# Side-chain substitutions in a minibinder against SpoVG

The target was SpoVG, a septation regulator from Staphylococcus. Its binding site consisted mostly of strands and adjoining loops, with a small contribution from a helix, and mixed hydrophobic side chains with polar and charged ones.

Target sequence: MKVTDVRLRKIQTDSRMKALVSITLDEAFVIHDLRVIEGNSGLFVAMPSKRTPDGEFRDIAHPINSEMRQEIQDAVMKVYDETDEVIPDKNASSDVTEESDEA

Starting minibinder, 91 residues: GPKAEGYDYDQLYNALLRLTREKVAGQGVTEEDIELGIEDLYFDALEEIFKEGTNELPTIPSAHRRLTKNYSVDELTDMVVAIVKSRLANQ

Predicted complex (target, then binder):
Amino acid sequence: MKVTDVRLRKIQTDSRMKALVSITLDEAFVIHDLRVIEGNSGLFVAMPSKRTPDGEFRDIAHPINSEMRQEIQDAVMKVYDETDEVIPDKNASSDVTEESDEA
Amino acid sequence: GPKAEGYDYDQLYNALLRLTREKVAGQGVTEEDIELGIEDLYFDALEEIFKEGTNELPTIPSAHRRLTKNYSVDELTDMVVAIVKSRLANQ
């Protein structure tokens, strides 16, 4: 199984969450909401989780072996290092706030 | 004291927010500063899981399990306070 596409948005923020990521597997399956986190010893990729209504978190998707984990890490970090565009954190939040269709 | 194993994510988050707020009262610390500190607590746990390279994955549930299994709420609160103060010193 191969990562065949990576789409990544770098975020300018005070948070250590530096990018939002989507990956495509085998040209056939997309996983959203992976994250690039700035750790104390470098950047790493965190797997997507969903907050449930009962106040818990659940994993959405994750690799089940070290080879797939490394494939994802390498593919995401390659695109991260190649990406120059940075989107303001305010802009991501502003899009949600401006389009507050909840009213 | 006892480890925080009985706390789900919302219970722990709310406890850390309240207890940290009490400990940093009157020090010019905002609610956002505390929220970022709690976030960093989880990111530090995620980084530890990542660096170990085991079958355990760097996810929020795995970070939460690690924090609650290894530390009491009071210990986690002290860690958040230290993180908040470090962040403010670097502003």
């Amino acid at each position: 199984m191969k990562v065949t596409d990576v789409r990544l948005r770098k975020i300018q923020t005070d948070s250590r969450m530096k990018a939002l990521v989507s990956i495509t597997l085998d040209e056939a399956f997309v996983i959203h909401d992976l994250r690039v986190i700035e750790g104390n010893s470098g950047l790493f990729v965190a797997m997507p989780s969903k907050r449930t209504p009962d106040g818990e978190f659940r994993d959405i998707a994750h690799p089940i072996n070290s080879e797939m984990r490394q494939e994802i890490q390498d593919a995401v970090m390659k695109v991260y290092d190649e990406t120059d565009e940075v989107i303001p954190d305010k802009n991501a939040s502003s899009d949600v706030t401006e389009e507050s269709d909840e009213a | 004291g006892p480890k925080a194993e009985g706390y789900d994510y919302d219970q722990l988050y709310n406890a850390l927010l309240r207890l940290t707020r009490e400990k940093v009262a009157g020090q010019g610390v905002t609610e956002e500063d505390i929220e970022l500190g709690i976030e960093d607590l989880y990111f530090d746990a995620l980084e530890e899981i990542f660096k170990e390279g085991t079958n355990e994955l760097p996810t929020i549930p795995s970070a939460h399990r690690r924090l609650t299994k290894n530390y009491s709420v009071d210990e986690l609160t002290d860690m958040v306070v230290a993180i908040v103060k470090s962040r403010l010193a670097n502003q």

All structures were modelled, and computation rather than experiment decided whether a substitution strengthened binding, weakened it or left it alone. Each mutant was made from, and compared with, the best design so far, called the template.

## 1. Glu47 to Val

Glu47, in binder helix 2, lay against target Gly39, Asn40 and Phe44 and hydrogen-bonded to the backbone of Asn40 and Ser41. With Val in its place, predicted affinity decreased, and the starting design remained the template. The mutant could not be placed reliably on the target, possibly because a Val side chain cannot form those hydrogen bonds.

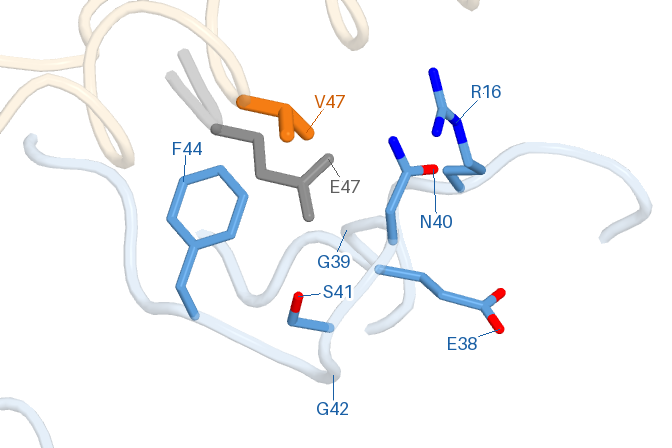
Glu47 to Val, with the old side chain in gray, the new one in orange, and target residues including Asn40, Ser41 and Phe44 in blue. These views use one predicted model apiece and draw its polar contacts as dashes; the description keeps to bonds found in a majority of the models.

## 2. Phe43 to Gln

The binder's Phe43, also in helix 2, rested on target Arg16, Met17 and Ile37. The Gln mutant was predicted to bind much more weakly and was dropped. No dependable binding geometry emerged, but a polar amide was probably a poor match for a patch of largely aliphatic surface.

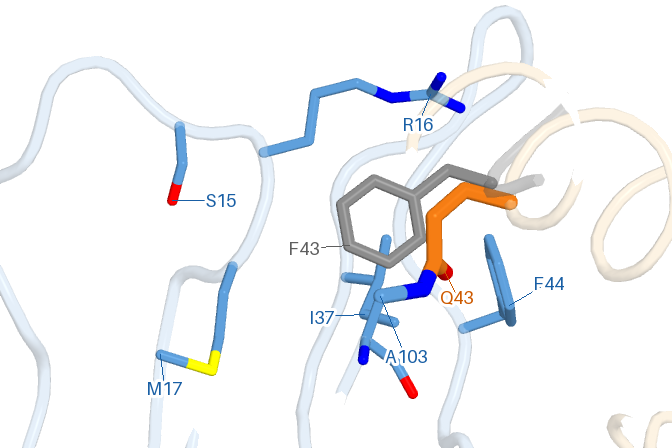
Phe43 to Gln, beside target Arg16, Met17 and Ile37.

## 3. Asp8 to Thr and Tyr9 to Phe

Binder Asp8, in the loop before helix 1, touched target Glu56, while Tyr9, within that helix, touched target Phe57. The double mutant came out far ahead in the prediction and became the template.

Thr8 still met Glu56. Phe9 contacted both Glu56 and Phe57 and formed a backbone-to-backbone hydrogen bond with target Gly55. Removing a negative charge beside Glu56 may have helped, as may removing the ring's hydroxyl, but this mutant could not separate the effects.

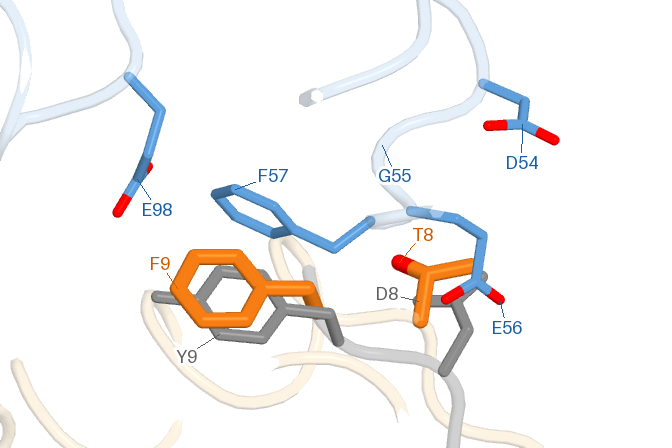
Asp8 to Thr and Tyr9 to Phe, along target Gly55, Glu56 and Phe57.

## 4. Phe50 to Ile

Phe50, in binder helix 2, contacted target Phe44 and Gln73. Predicted affinity was essentially unchanged with Ile, so the template kept Phe. Ile50 reached Phe44 but not Gln73, suggesting that hydrophobic contact with Phe44 was enough here.

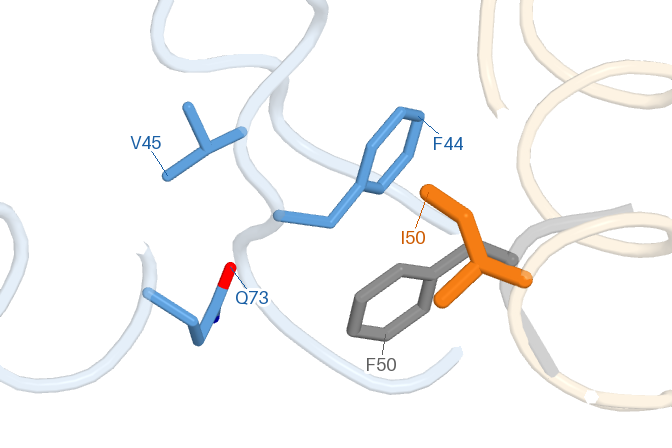
Phe50 to Ile, near target Phe44 and Gln73.

## 5. Phe9 to Met

The binder's Phe9 sat against target Glu56 and Phe57, its backbone bonded to Gly55. Met lowered the predicted affinity and was not kept. The backbone bond and the Phe57 contact survived, but packing against Glu56 did not. A flexible chain may have covered this strand less well than a flat ring.

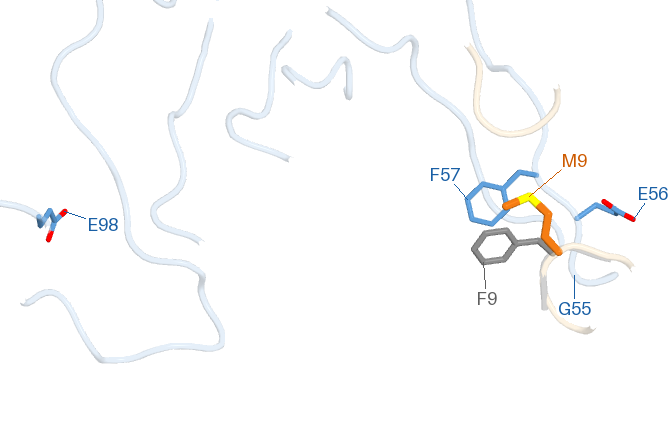
Phe9 to Met, with target Gly55, Glu56 and Phe57.

## 6. Phe43 to Ile

Ile replaced the binder ring that spanned target Arg16, Met17 and Ile37. This mutant came out behind in the prediction, and Phe43 stayed. Ile43 touched Arg16 and Ile37 but missed Met17, so the position seemed to need reach as well as hydrophobicity.

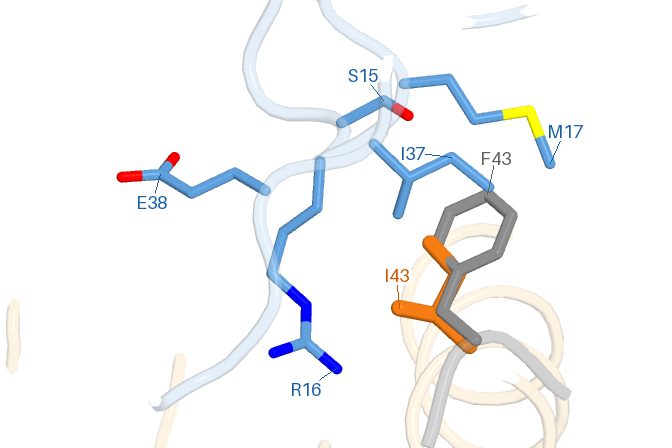
Phe43 to Ile, with target Arg16, Met17 and Ile37.

## 7. Phe9 to Leu and Lys51 to Thr

Binder Phe9 lay along target Gly55 to Phe57, and Lys51, in helix 2, hydrogen-bonded to target Ser41. Together the substitutions were predicted to diminish binding, and neither was retained. Leu9 held Gly55 and Phe57 but lost Glu56, while the short Thr51 made no lasting contact with the target. Either loss could have contributed.

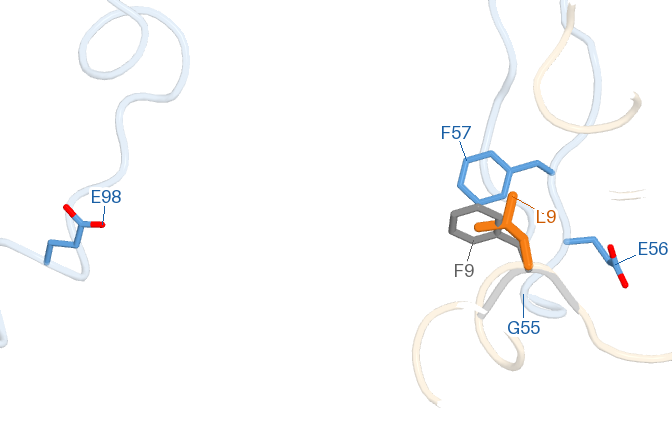
Phe9 to Leu, next to target Gly55, Glu56 and Phe57.

## 8. Leu46 to Met

Leu46, in binder helix 2, leaned on target Phe44. With Met, predicted affinity increased greatly, making this mutant the new template.

Met46 had the same partner, and the new contacts appeared in the following binder loop: the Gly53 backbone hydrogen-bonded to target Arg69, and Pro58 met Phe44. The unbranched Met may have fitted around Phe44 in a way that let the loop settle closer.

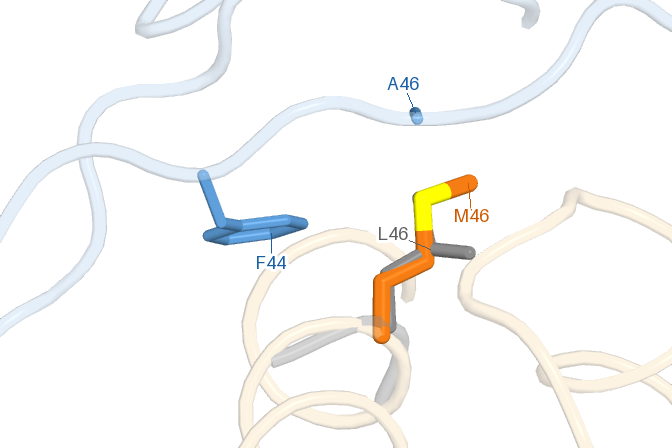
Leu46 to Met, beside target Phe44 and Ala46.

## 9. Glu47 to Thr

In this template, binder Glu47 hydrogen-bonded to the side chain of target Ser41 in addition to its earlier contacts. Thr caused a large drop in predicted affinity and was rejected. The model offered no trustworthy complex. Although polar, Thr was probably too short to replace the carboxylate's hydrogen bonds.

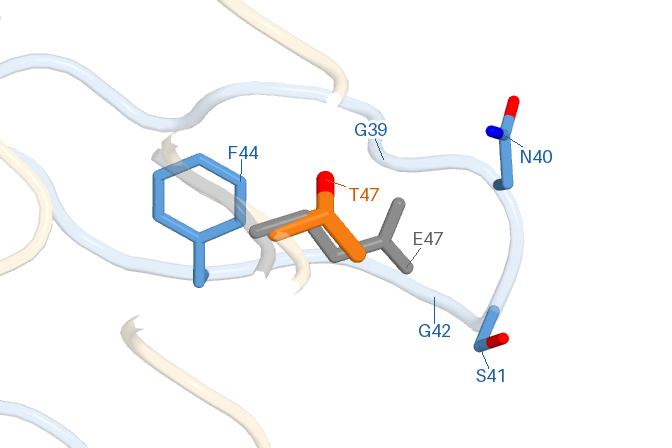
Glu47 to Thr, near target Asn40, Ser41 and Phe44.

## 10. Phe9 to Tyr

Binder Phe9 now touched target Phe57 and made backbone hydrogen bonds with Gly55 and Glu56. Restoring Tyr was predicted to weaken binding, so Phe stayed.

Tyr9 kept those interactions, but binder Thr59 lost contact with target Met47, and binder Pro61 with target Ser49. Since Thr8 was unchanged, the result isolated a preference for Phe over Tyr, though the local contacts did not explain it.

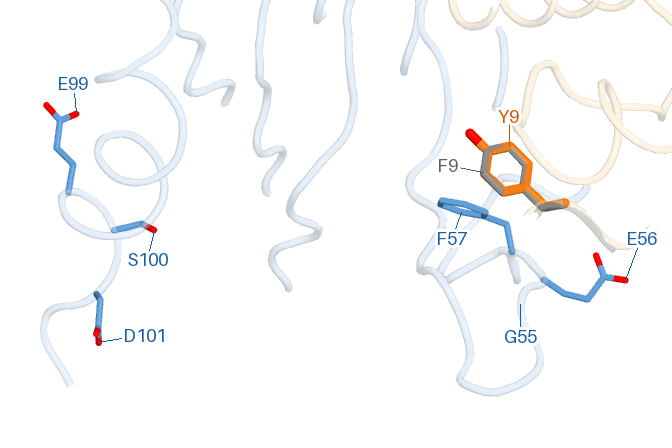
Phe9 to Tyr, with target Gly55, Glu56 and Phe57.

## 11. Phe9 to Tyr and Leu36 to Tyr

The same substitution beside target Phe57 was paired with one at binder Leu36, which touched target Asp14 and Ser15 from helix 2. The pair finished behind the template in the prediction and was set aside. Both tyrosines preserved the earlier contacts, and binder Glu32 no longer sat near the like-charged Asp14. Tyr36 evidently did not make up for Tyr9.

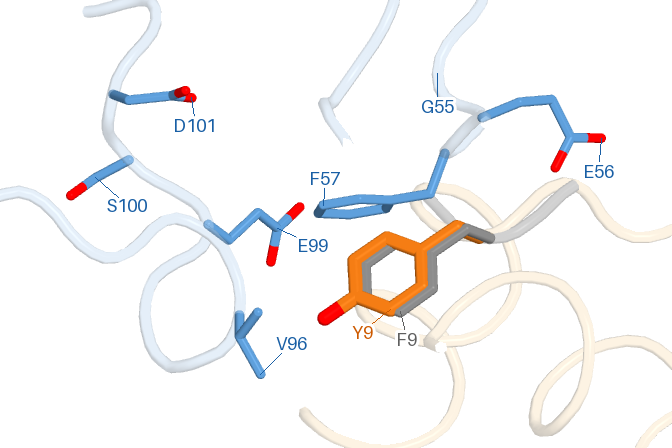
Phe9 to Tyr, near target Gly55 to Phe57 and Glu99 to Asp101.

## 12. Tyr13 to Ala and Met46 to Gly

Tyr13, in binder helix 1, only grazed target Ser100, whereas Met46 pressed against target Phe44. Predicted affinity fell sharply, and the template stood.

Ala13 had no stable partner, Gly46 scarcely reached Phe44, and binder Phe43 lost target Met17. Stripping away the side chain at position 46 was the likelier cause, especially as Gly also destabilizes helices, but the substitutions were not tested separately.

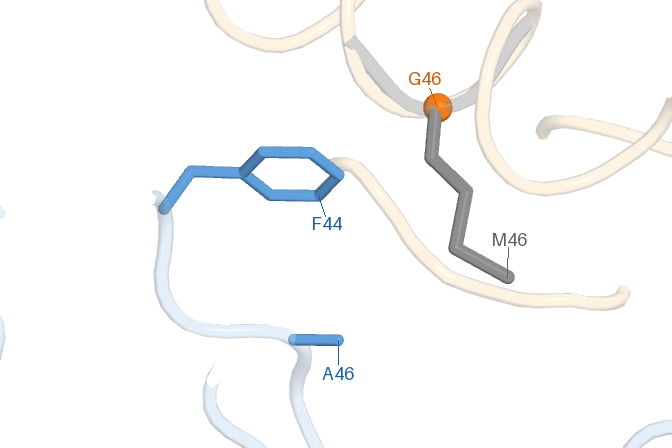
Met46 to Gly, with target Phe44 and Ala46.

## 13. Glu47 to Ile

Ile replaced the binder glutamate that bonded to target Asn40 and Ser41 and lay against Gly39 and Phe44. The mutant was predicted to bind far more weakly and was discarded. Its placement on the target was uncertain. Like Val and Thr, Ile is β-branched and uncharged, and presumably could not satisfy this polar turn.

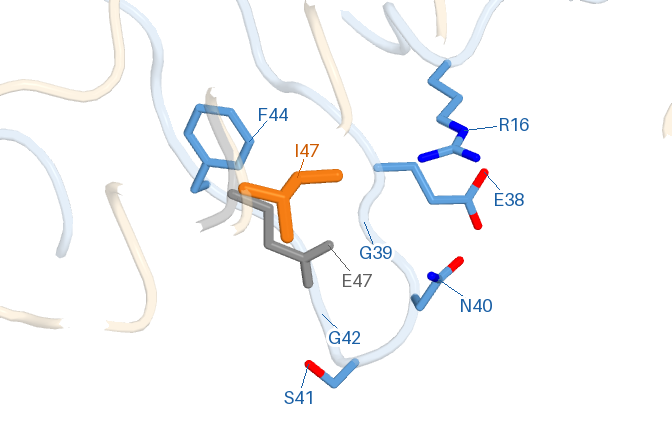
Glu47 to Ile, facing target Gly39, Asn40, Ser41 and Phe44.

## 14. Phe9 to Leu

Binder Phe9, which engaged target Gly55, Glu56 and Phe57, was changed to Leu alone. The prediction put this mutant far behind, and Phe was retained.

Leu9 kept Gly55 and Phe57 but lost the hydrogen bond to Glu56. Target Met47 also lost its backbone bond with binder Pro58 and its contact with Thr59, hinting that the ring helped seat other parts of the binder.

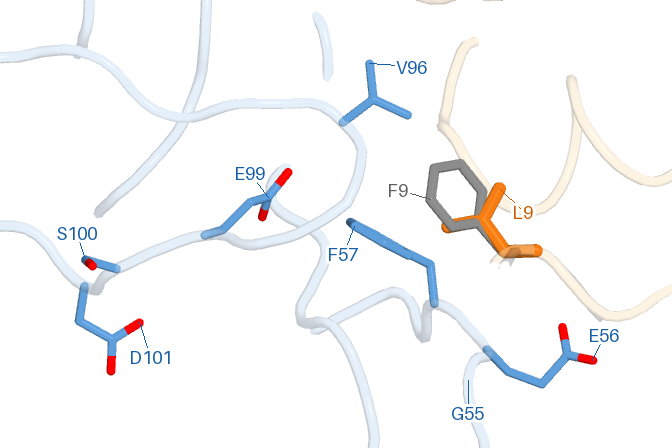
Phe9 to Leu, near target Gly55 to Phe57 and Glu99 to Asp101.

## 15. Phe9 to Ile and Phe50 to Leu

Two binder rings were replaced: Phe9, on target Phe57, and Phe50, on target Phe44 and Gln73. Predicted binding diminished greatly, leaving the template unchanged.

Ile9 touched Glu56 and Phe57 and bonded to Gly55, but no longer to Glu56, while Leu50 retained only Phe44. Binder Glu47 lost its bond to the target's Ser41 side chain, and binder Gly53 and Leu57 let go of target Arg69. These scattered losses could not be assigned to either substitution alone.

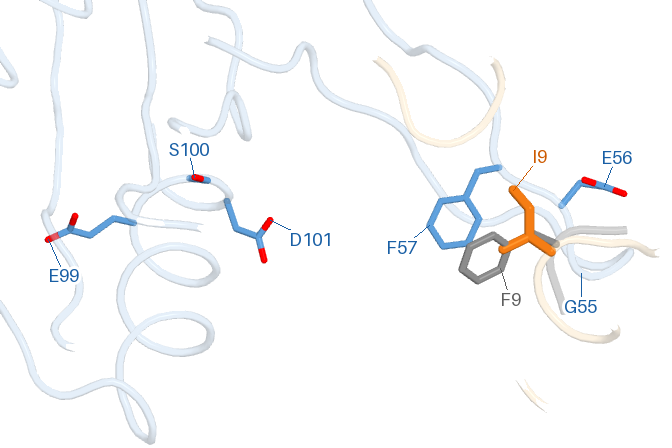
Phe9 to Ile, beside target Gly55, Glu56 and Phe57.

## 16. Leu57 to Pro

Leu57, in the loop between binder helices 2 and 3, contacted target His62, Pro63 and Arg69. The Pro mutant was predicted to bind more tightly and took over as the template.

Pro57 lay against target Met47 and His62. Nearby, binder Asn55 gained contact with target Ile64 and hydrogen bonds to the backbone of Ile64 and Asn65. Proline restricts backbone motion and may have favored a loop shape that presented Asn55 to the target.

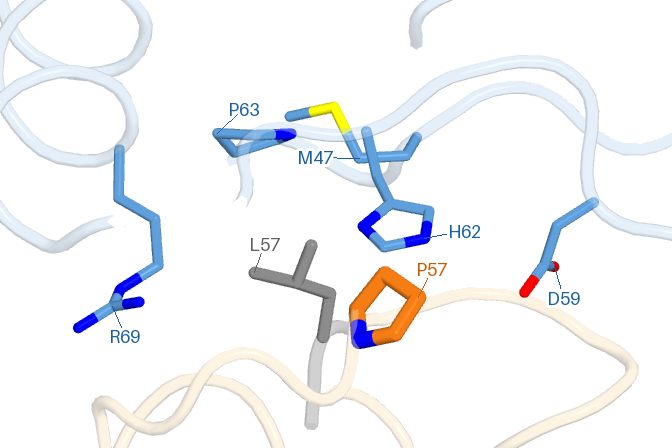
Leu57 to Pro, among target Met47, His62, Pro63 and Arg69.

## 17. Asp10 to Trp and Glu47 to Gly

Asp10, in binder helix 1, formed a salt bridge with target Arg51 and a backbone bond with Gly55, while Glu47 held the target's Asn40 and Ser41. A large decrease in predicted affinity ruled the pair out.

Trp10 touched Arg51 and still bonded to Gly55, but could not form the salt bridge. Gly47 merely brushed target Phe44. Binder Thr8 gained a hydrogen bond to target Glu56, but Phe9 lost its bond to Gly55, and Asn55 its bonds to target Asn65 and Arg69. Losing either carboxylate could have been costly.

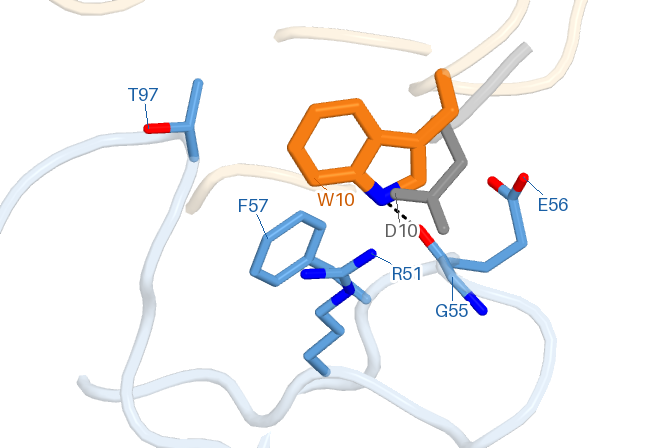
Asp10 to Trp, near target Arg51 and Gly55.

## 18. Phe43 to Arg and Lys51 to Glu

Binder Phe43 covered target Arg16, Met17 and Ile37, and Lys51 bonded to target Ser41. This mutant came out far behind in the prediction and was not adopted. No reliable complex was obtained. Placing a positive charge beside Arg16 was a plausible cause, though the charge reversal at position 51 may also have mattered.

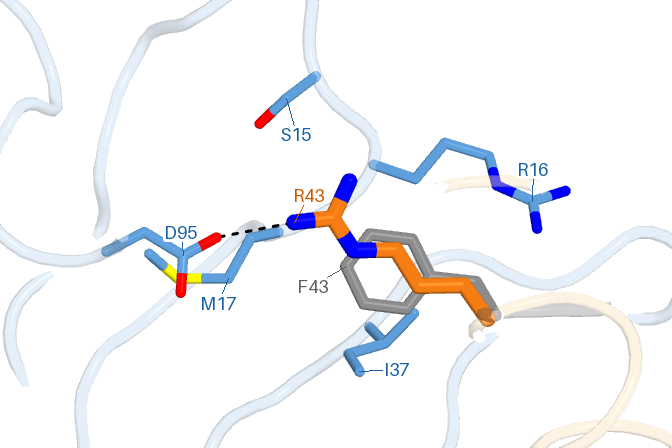
Phe43 to Arg, beside target Arg16, Met17 and Ile37.

## The best design and what SpoVG wanted

The best design was mutant 16, which carried Asp8 to Thr, Tyr9 to Phe, Leu46 to Met and Leu57 to Pro. It was predicted to bind far more tightly than the starting design, with a confidently modelled interface.

Final sequence: GPKAEGYTFDQLYNALLRLTREKVAGQGVTEEDIELGIEDLYFDAMEEIFKEGTNEPPTIPSAHRRLTKNYSVDELTDMVVAIVKSRLANQ

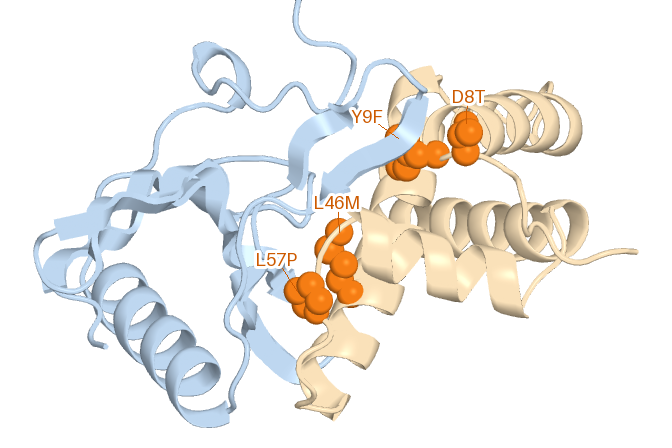
The final complex, with the target in pale blue, the binder in pale orange, and side chains that differ from the start as orange spheres.

Along the target's Gly55 to Phe57 strand, the predictions favored a plain aromatic ring at binder position 9, with Phe ahead of Tyr, Met and Leu. It was flanked by neutral Thr8 and by Asp10, which paired with target Arg51, though neither neighbor was varied alone.

On binder helix 2, they favored Phe43 across target Arg16, Met17 and Ile37, flexible Met46 on target Phe44, and the long, acidic Glu47 at target Asn40 and Ser41. Position 50 accepted either Phe or Ile. Binder Asp40 and Asp44 formed salt bridges with Arg16 but went untested. In the following binder loop, rigid Pro57 was preferred to Leu.

The substitutions to avoid, by these predictions, were β-branched residues at position 47, smaller or polar residues at 43, and aliphatic residues or an added hydroxyl at 9. Gly at 46 or 47 and Arg at 43 also looked unfavorable, although that evidence came only from double mutants.